Engineer: The target is a UBC core domain-containing protein: MQLSYIPRNFKLLEELEKGEKGIGDGTCSYGLSNGEDIYMSDWNGTIIGPPGTIHENRIYSLKLYCDENYPNNPPTVHFISRINLPCVNQHTGKVEPSRLSCLSQWKSSNSLEDILVDLRREMANAVNKKLPQPPEGSTF

The starting design is a 79-residue minibinder: GLEEARAAYRLSKRRHEYAIEIYFEMIRFFEEISRESGGLSDEEADRYGRMLRMQIERIERLARKTADLRRRVRELEGA

Predicted starting complex, target first:
């Protein structure tokens, strides 16, 4: 069935349009790092820390990279803002795919939004919500 | 210098041409979806229209940048 095949450009333009309108309740957002990036490979993401956690009132910036095989390959994801989470490499800021469910169980129907929402859910996880955090504004 | 300006022009022109190719790829894919699914819902049609407008805006920006770079190259060639 041809409708199960979605060209990379179509998927990414659809995600770009959705990101411009705003996703969900506005606690996550994303967009192209550079509007002249016609390959739509480099994306910025933002997550507002969940209330009731040590992350509350913090804004986290991320980079997402979509290679030429996206969405068959998941994006690679790096935090720019320092964050102490089990799924984030504390030296590089890389989100380790084996430690985030949407990346470890990635399907071509998944999206940039799914990743940001999943990461925010991890911040609110009972084990994670009280982990000591680096100073606000520090970066990797 | 002149070689840097020429390289910038060639890159911008290639990006502009590719952006146009993307636009037509989108048109072909929209038509394929519509044919195979028995048409587009109003919501799908509105979204696809917004996507096309976004790509047209990207094409227009690249066209202006390419024209500006061509002018810069011509100025340096005439110096």
């Amino acid at each position: 069935m041809q409708l199960s095949y979605i060209p990379r450009n179509f998927k990414l333009l659809e995600e770009l349009e959705k990101g411009e309108k705003g996703i969900g309740d506005g606690t996550c957002s994303y967009g192209l790092s550079n509007g002249e990036d016609i390959y739509m490979s480099d994306w910025n993401g933002t997550i507002i820390g969940p209330p009731g956690t040590i992350h509350e009132n913090r804004i986290y910036s991320l980079k997402l990279y979509c290679d030429e095989n996206y969405p068959n390959n998941p994006p690679t994801v790096h935090f720019i803002s320092r964050i102490n989470l089990p799924c984030v490499n504390q030296h590089t800021g890389k989100v380790e795919p084996s430690r985030l469910s949407c990346l470890s169980q990635w399907k071509s129907s998944n999206s940039l939004e799914d990743i940001l929402v999943d990461l925010r859910r991890e911040m609110a996880n009972a084990v994670n919500k009280k982990l000591p955090q680096p100073p606000e504004g520090s970066t990797f | 210098g002149l070689e840097e300006a020429r390289a910038a022009y060639r890159l911008s022109k290639r990006r502009h041409e590719y952006a146009i190719e993307i636009y037509f790829e989108m048109i072909r894919f929209f038509e394929e979806i519509s044919r195979e699914s028995g048409g587009l819902s109003d919501e799908e049609a509105d979204r696809y229209g917004r996507m096309l407008r976004m790509q047209i805006e990207r094409i227009e920006r690249l066209a202006r940048k390419t024209a500006d770079l061509r002018r810069r190259v011509r100025e340096l060639e005439g110096a």

What is the site like?

Analyst: A target helix presents hydrophobic F10, L13 and L16 beside N9 and acidic E14 and E17. Loops add I6, P7 and a stretch from N34 to M40 that mixes acidic and hydrophobic residues. All structures and binding effects here are predictions, not measurements.

Engineer: In binder helix 2, R50 packs against and salt-bridges target E17, close to the like-charged K21. Is R to M at position 50 predicted to improve on the start?

Analyst: No, it is a step backward. The variant has no reliable pose, perhaps because neutral methionine cannot pair with the acid.

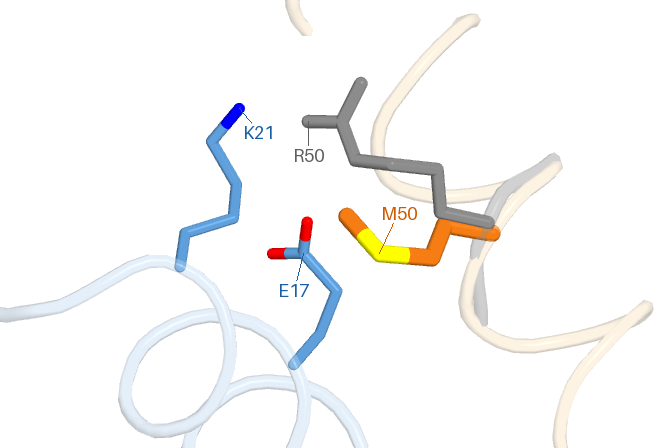
R to M at position 50, overlaid on the earlier pose, with the old side chain gray, the new one orange, and target E17 and K21 blue. Dashes in these pictures mark polar contacts in a single prediction; the text follows the consensus of the predictions, so the two can differ.

Engineer: Binder M51, in helix 2, touches target F10, L13, E14 and E17. Tell me what M to I at position 51 does to affinity.

Analyst: It lowers predicted affinity, and placement becomes uncertain. Shorter, branched isoleucine may fit this patch less well than flexible methionine.

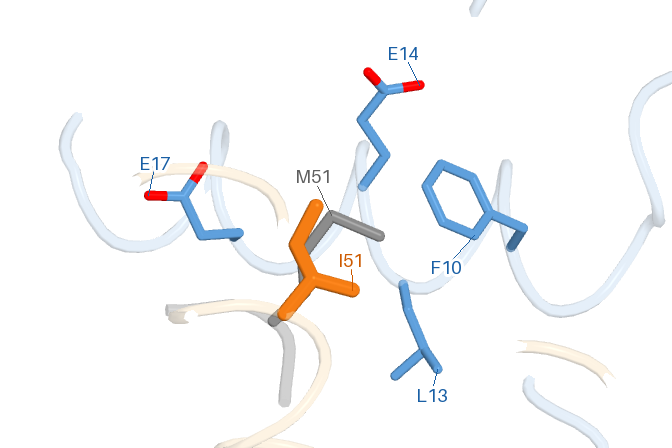
M to I at position 51, with target F10, L13, E14 and E17.

Engineer: Binder L11 has no steady contact, E25 hydrogen-bonds to target N9, and M54 rests on target L16 and E17. With L to E at position 11, E to Q at 25 and M to Q at 54, which way would binding move?

Analyst: Sharply downward, in the prediction, with no dependable pose. Losing hydrophobic packing at 54 may contribute, but no mutation is isolated.

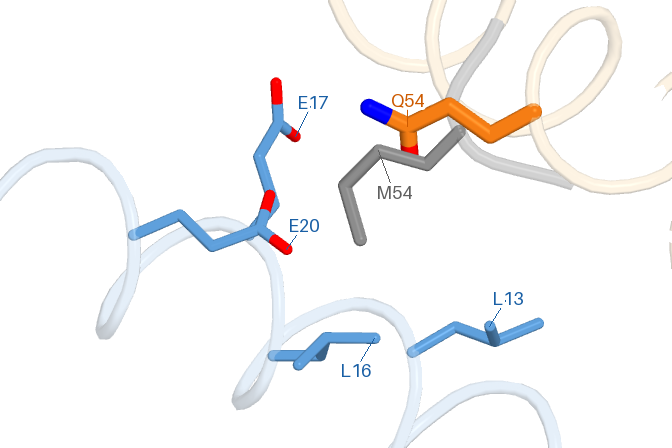
M to Q at position 54, with target L13, L16, E17 and E20.

Engineer: Say whether M to R at position 54 alone, at that same helix 2 contact, hurts or helps.

Analyst: It hurts predicted binding greatly, and no clear pose emerges. Despite the acids nearby, target L16 probably prefers a nonpolar neighbor.

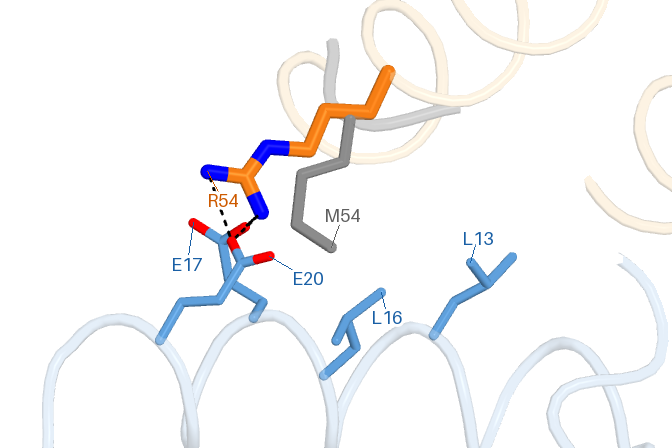
M to R at position 54, with target L13, L16, E17 and E20.

Engineer: In binder helix 2, R47 and K65 salt-bridge target E14 and E36 respectively, while R61 grazes target G35. Is a variant with R to M at position 47, R to Y at 61 and K to H at 65 worse than the running best?

Analyst: Yes, it is predicted to be far worse, and cannot be placed reliably. Removing three positive charges facing an acidic surface could explain it.

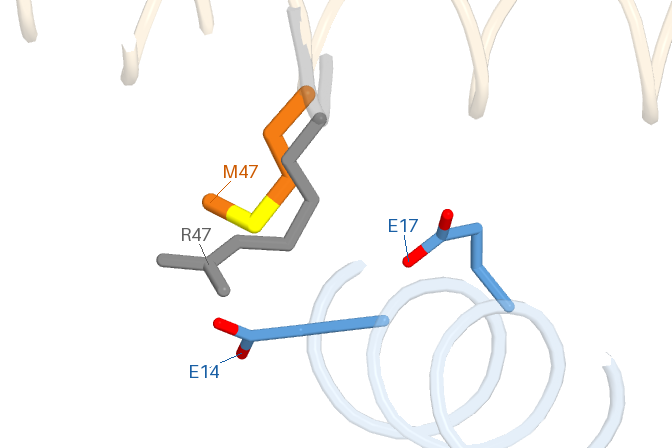
R to M at position 47, with target E14 and E17.

Engineer: Binder F30, in helix 1, leans on target F10. Is the binder improved by F to V at position 30?

Analyst: It appears so, by a large predicted margin, making this the running best. V30 still meets target F10, binder M26 gains target I6 and F10, and binder E25 gains target I6. Binder I22 and E25 lose their packing and hydrogen bond with target N9. The smaller side chain may let the helix settle more snugly.

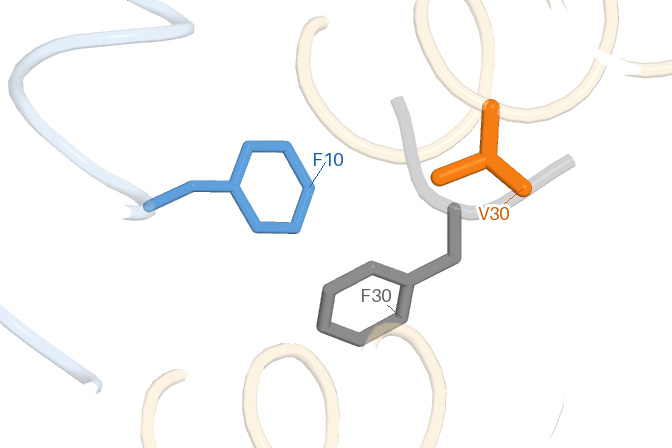
F to V at position 30, with target F10.

Engineer: Binder F29 covers target I6, P7 and F10, M51 keeps its earlier partners, and M54 now touches target L13, L16 and E17. Are F to E at position 29, M to I at 51 and M to Q at 54 a predicted improvement?

Analyst: No, a large step backward. E29 keeps only target P7, and I51 loses target E17. Q54 touches target L13 and hydrogen-bonds to its backbone, but leaves L16 and E17. Thinner hydrophobic coverage probably outweighs the contacts gained elsewhere.

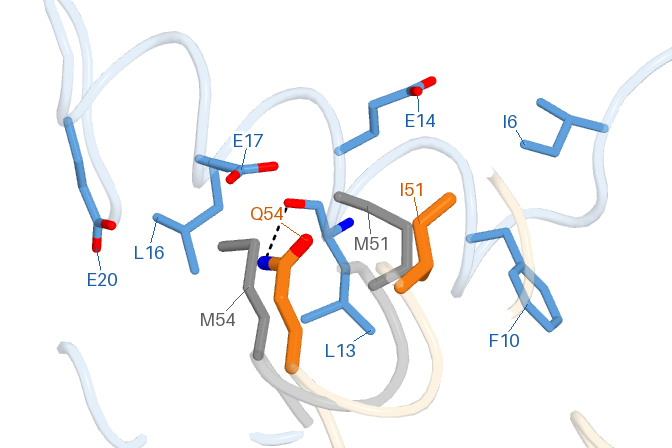
M to I at position 51 and M to Q at 54, with target F10, L13, E14, L16 and E17.

Engineer: Binder E25 lies against target I6, with F29 and M54 as before. Tell me what E to Q at position 25, F to Q at 29 and M to R at 54 do to affinity.

Analyst: They lower predicted affinity greatly. Q25 only brushes target N9, and Q29 retains just target P7. R54 touches target E17 and salt-bridges E20 but leaves both leucines. The new bridge apparently cannot repay the lost packing.

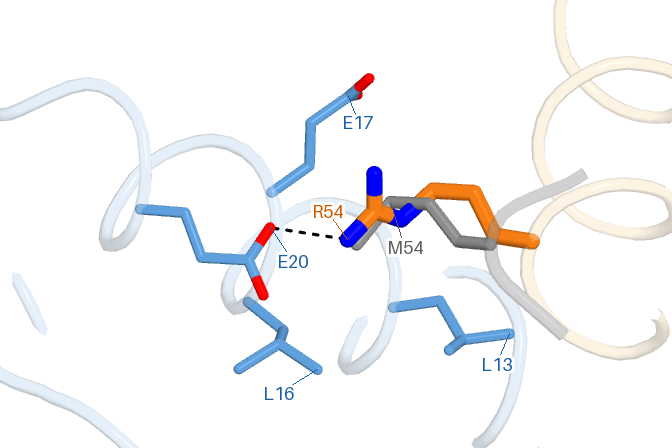
M to R at position 54, with target L13, L16, E17 and E20.

Engineer: Binder F29 and V30 share target F10, while R58 in helix 2 hydrogen-bonds to the target backbone at G35 and D37 and rests on M40. Given F to E at position 29, V to A at 30 and R to E at 58, where would binding go?

Analyst: Far downward, by prediction, with no trustworthy pose. Glutamate cannot donate arginine's hydrogen bonds, and the other mutations probably uncover target F10.

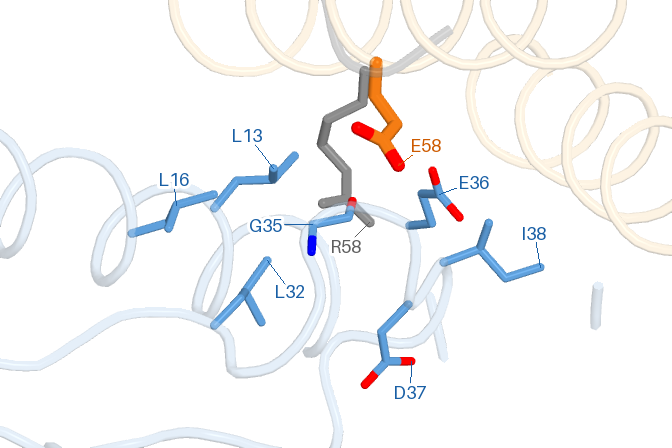
R to E at position 58, overlaid on the earlier pose, with target G35, E36, D37 and I38.

Engineer: Binder E21 has no steady partner, M26 touches target I6, F10 and L13, and L62 touches target E36. Do E to L at position 21, M to L at 26 and L to K at 62 hurt or help?

Analyst: They hurt modelled binding badly, leaving the pose unresolved. Leucine may lack methionine's reach at 26, though the blame cannot be apportioned.

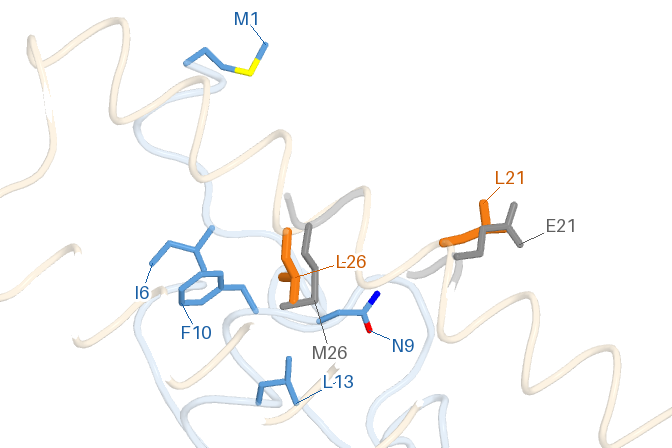
M to L at position 26 and E to L at 21, with target I6, N9, F10 and L13.

Engineer: Binder I22 skims target I6, N9 and I38, while M54 holds the target helix and R58 the loop. Is a variant with I to L at position 22, M to K at 54 and R to F at 58 worse?

Analyst: Yes, far worse in the prediction, with no settled placement. Charge beside the target's leucines and lost backbone hydrogen bonds are both plausible costs.

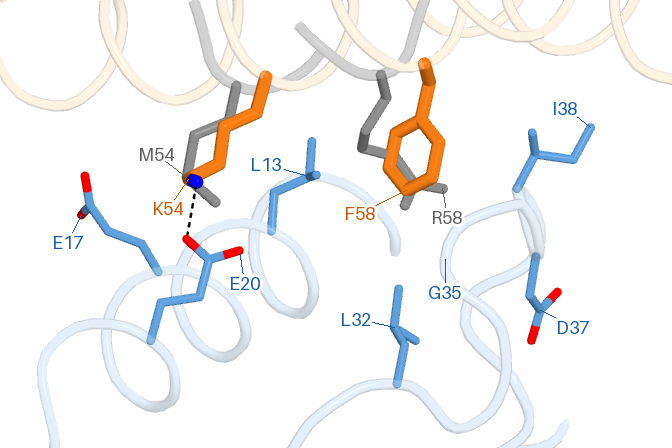
R to F at position 58 and M to K at 54, with target L13, E17, E20, G35 and D37.

Engineer: Binder I22 and E25 both lie by target I6, and M51 sits on the target helix. Is the binder improved by I to R at position 22, E to K at 25 and M to L at 51?

Analyst: It appears not; predicted binding worsens greatly. Without a reliable pose, the contacts cannot say why.

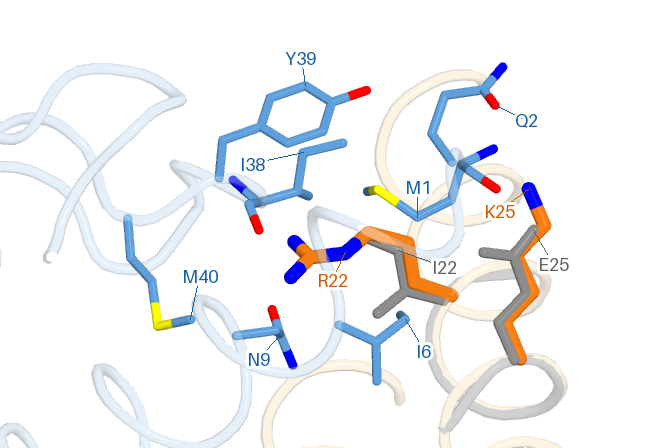
I to R at position 22 and E to K at 25, overlaid on the earlier pose, with target I6, N9, I38 and Y39.

Engineer: Binder E25 and M26 share target I6, and R50 pairs with target E17. Are E to V at position 25, M to Q at 26 and R to Y at 50 predicted to beat the running best?

Analyst: No, they are a large step backward, and placement is uncertain. Making a hydrophobic contact polar while removing a salt bridge may weaken both helices' hold.

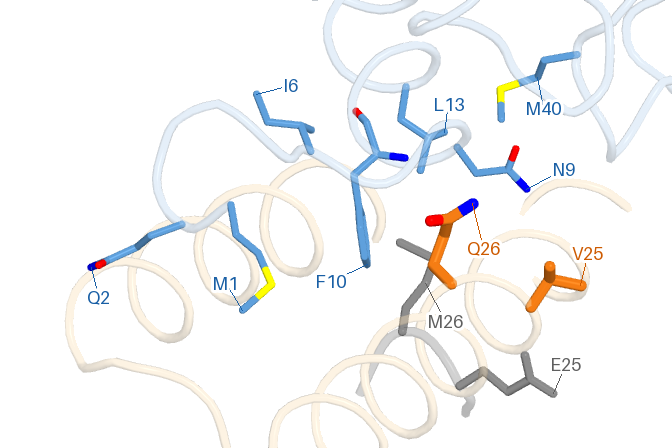
M to Q at position 26 and E to V at 25, with target I6, N9, F10 and L13.

Engineer: Binder R58 reaches target G35, D37 and M40. Tell me what R to N at position 58 alone does to affinity.

Analyst: It lowers computed affinity greatly. N58 merely grazes target L13, and binder R47 loses its bridge to target E14. Asparagine can donate hydrogen bonds but seems too short to reach the loop.

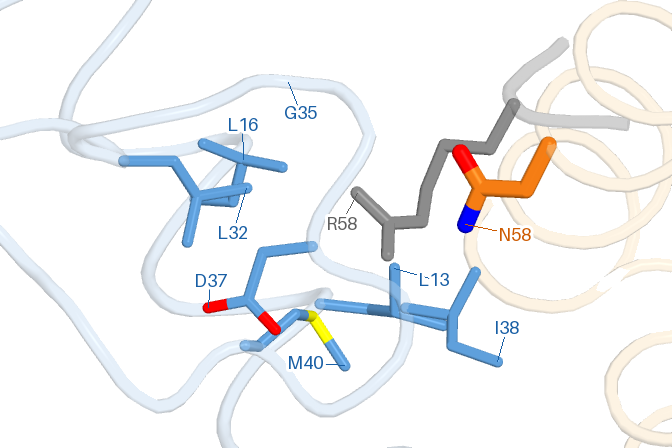
R to N at position 58, with target L13, G35, D37 and M40.

Engineer: Binder Y18, in helix 1, rests against target I38. If the running best acquires Y to G at position 18, which way would binding move?

Analyst: Upward, by prediction, so G18 joins V30 in the running best. Glycine hardly touches target I38. Removing the ring might ease crowding, but the contacts do not explain the gain.

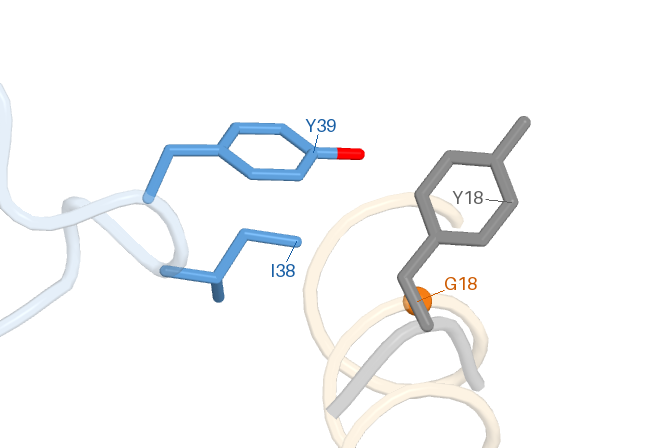
Y to G at position 18, with target I38 and Y39.

Engineer: Binder R47 packs against and salt-bridges target E14. Say whether R to E at position 47 hurts or helps.

Analyst: It hurts predicted binding severely. E47 puts a negative charge beside target E14, and binder M51 loses target E17. Repulsion is the likely cause.

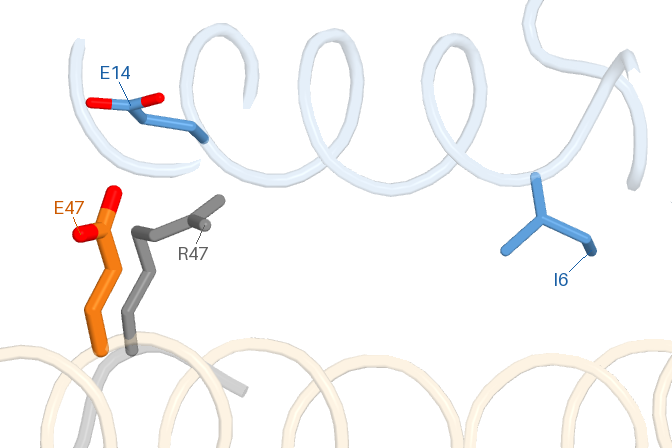
R to E at position 47, with target I6 and E14.

Engineer: Binder R58 still bonds to the target backbone at G35 and D37. Is the variant with R to V at position 58 worse than the running best?

Analyst: Yes, it is predicted to be worse. V58 only brushes target I38, although binder I22 gains target Y5. Valine's side chain cannot hydrogen-bond, again suggesting that this loop needs a long donor.

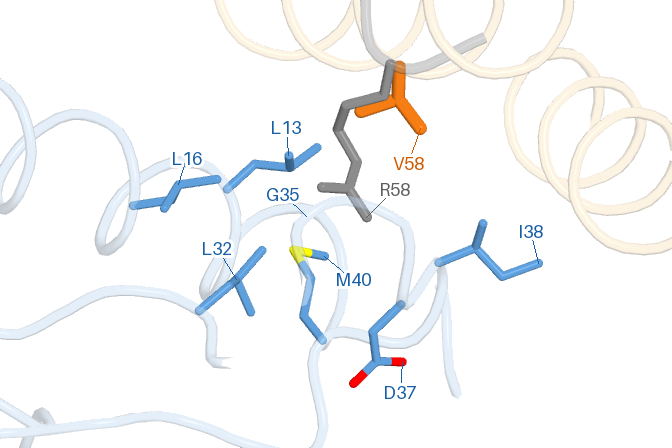
R to V at position 58, with target G35, D37, I38 and M40.

Engineer: Binder I22, in helix 1, now nestles against target I38 and Y39. Is the binder improved by I to S at position 22?

Analyst: It appears not; modelled binding is far worse. S22 hydrogen-bonds to target N9, which binder M26 also reaches, while binder R47 loses packing against target E14. A small polar group seems a poor substitute for hydrophobic contact with the loop.

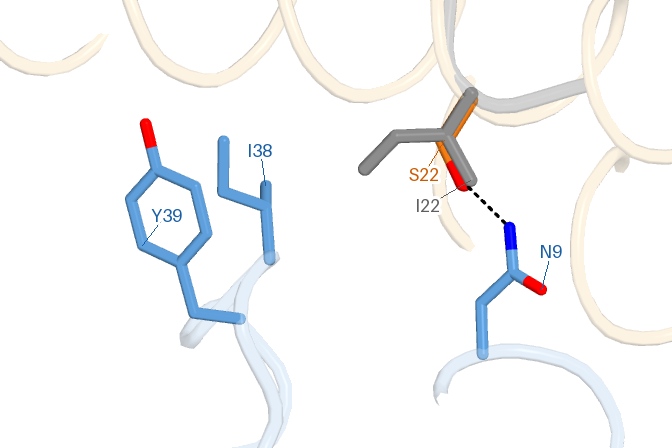
I to S at position 22, with target N9, I38 and Y39.

Engineer: Binder R10 has no steady contact, F29 covers target I6, P7 and F10, and R47 pairs with target E14. Are R to E at position 10, F to D at 29 and R to F at 47 a predicted improvement?

Analyst: Yes, and all three enter the running best. D29 keeps only target P7, but F47 spans target I6, F10 and E14. Binder E10 makes no steady contact. Binder M26 gains target N9, I33 gains target P7, and M51 loses target E17. The ring at 47 may take over the packing surrendered at 29, though no mutation can be credited alone.

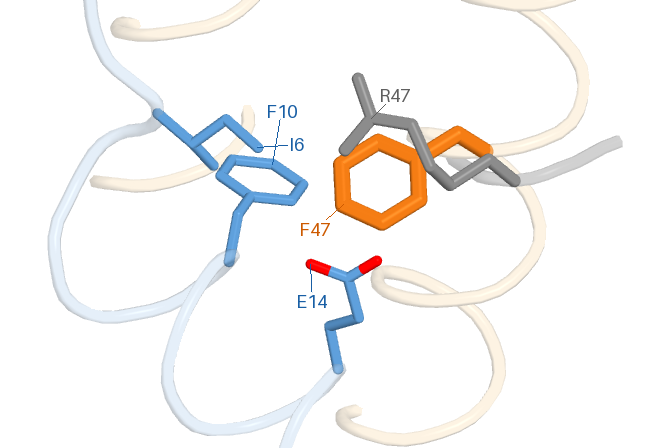
R to F at position 47, with target I6, F10 and E14.

Engineer: Which design is best overall?

Analyst: That variant, carrying E10, G18, D29, V30 and F47. It has a confidently modelled interface and is predicted to bind far better than the start: GLEEARAAYELSKRRHEGAIEIYFEMIRDVEEISRESGGLSDEEADFYGRMLRMQIERIERLARKTADLRRRVRELEGA

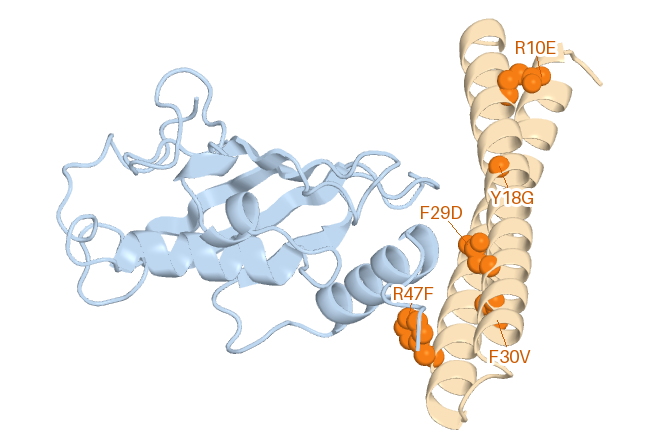
The final complex, with the target pale blue, the binder pale orange and side chains that differ from the start as orange spheres.

Engineer: What does this target want from a binder?

Analyst: The predictions favor hydrophobic cover over target F10, L13 and L16, supplied by methionines at binder positions 26, 51 and 54, with Y48 and L52 alongside and valine rather than phenylalanine at 30. Phenylalanine at 47 suits target I6 and F10, at least together with binder D29 and E10. Beside target I38, they favor hydrophobic isoleucine at 22 and glycine over tyrosine at 18.

Around that core, they favor a long hydrogen-bond donor, binder R58, for the target backbone at G35 and D37. They also favor positive partners for the acids: binder R50 for target E17, and binder R15 and K65 for target E36. They argue against an acid at 47, isoleucine at 51, polar or charged replacements at 22 and 54, and giving up arginine at 50 or 58.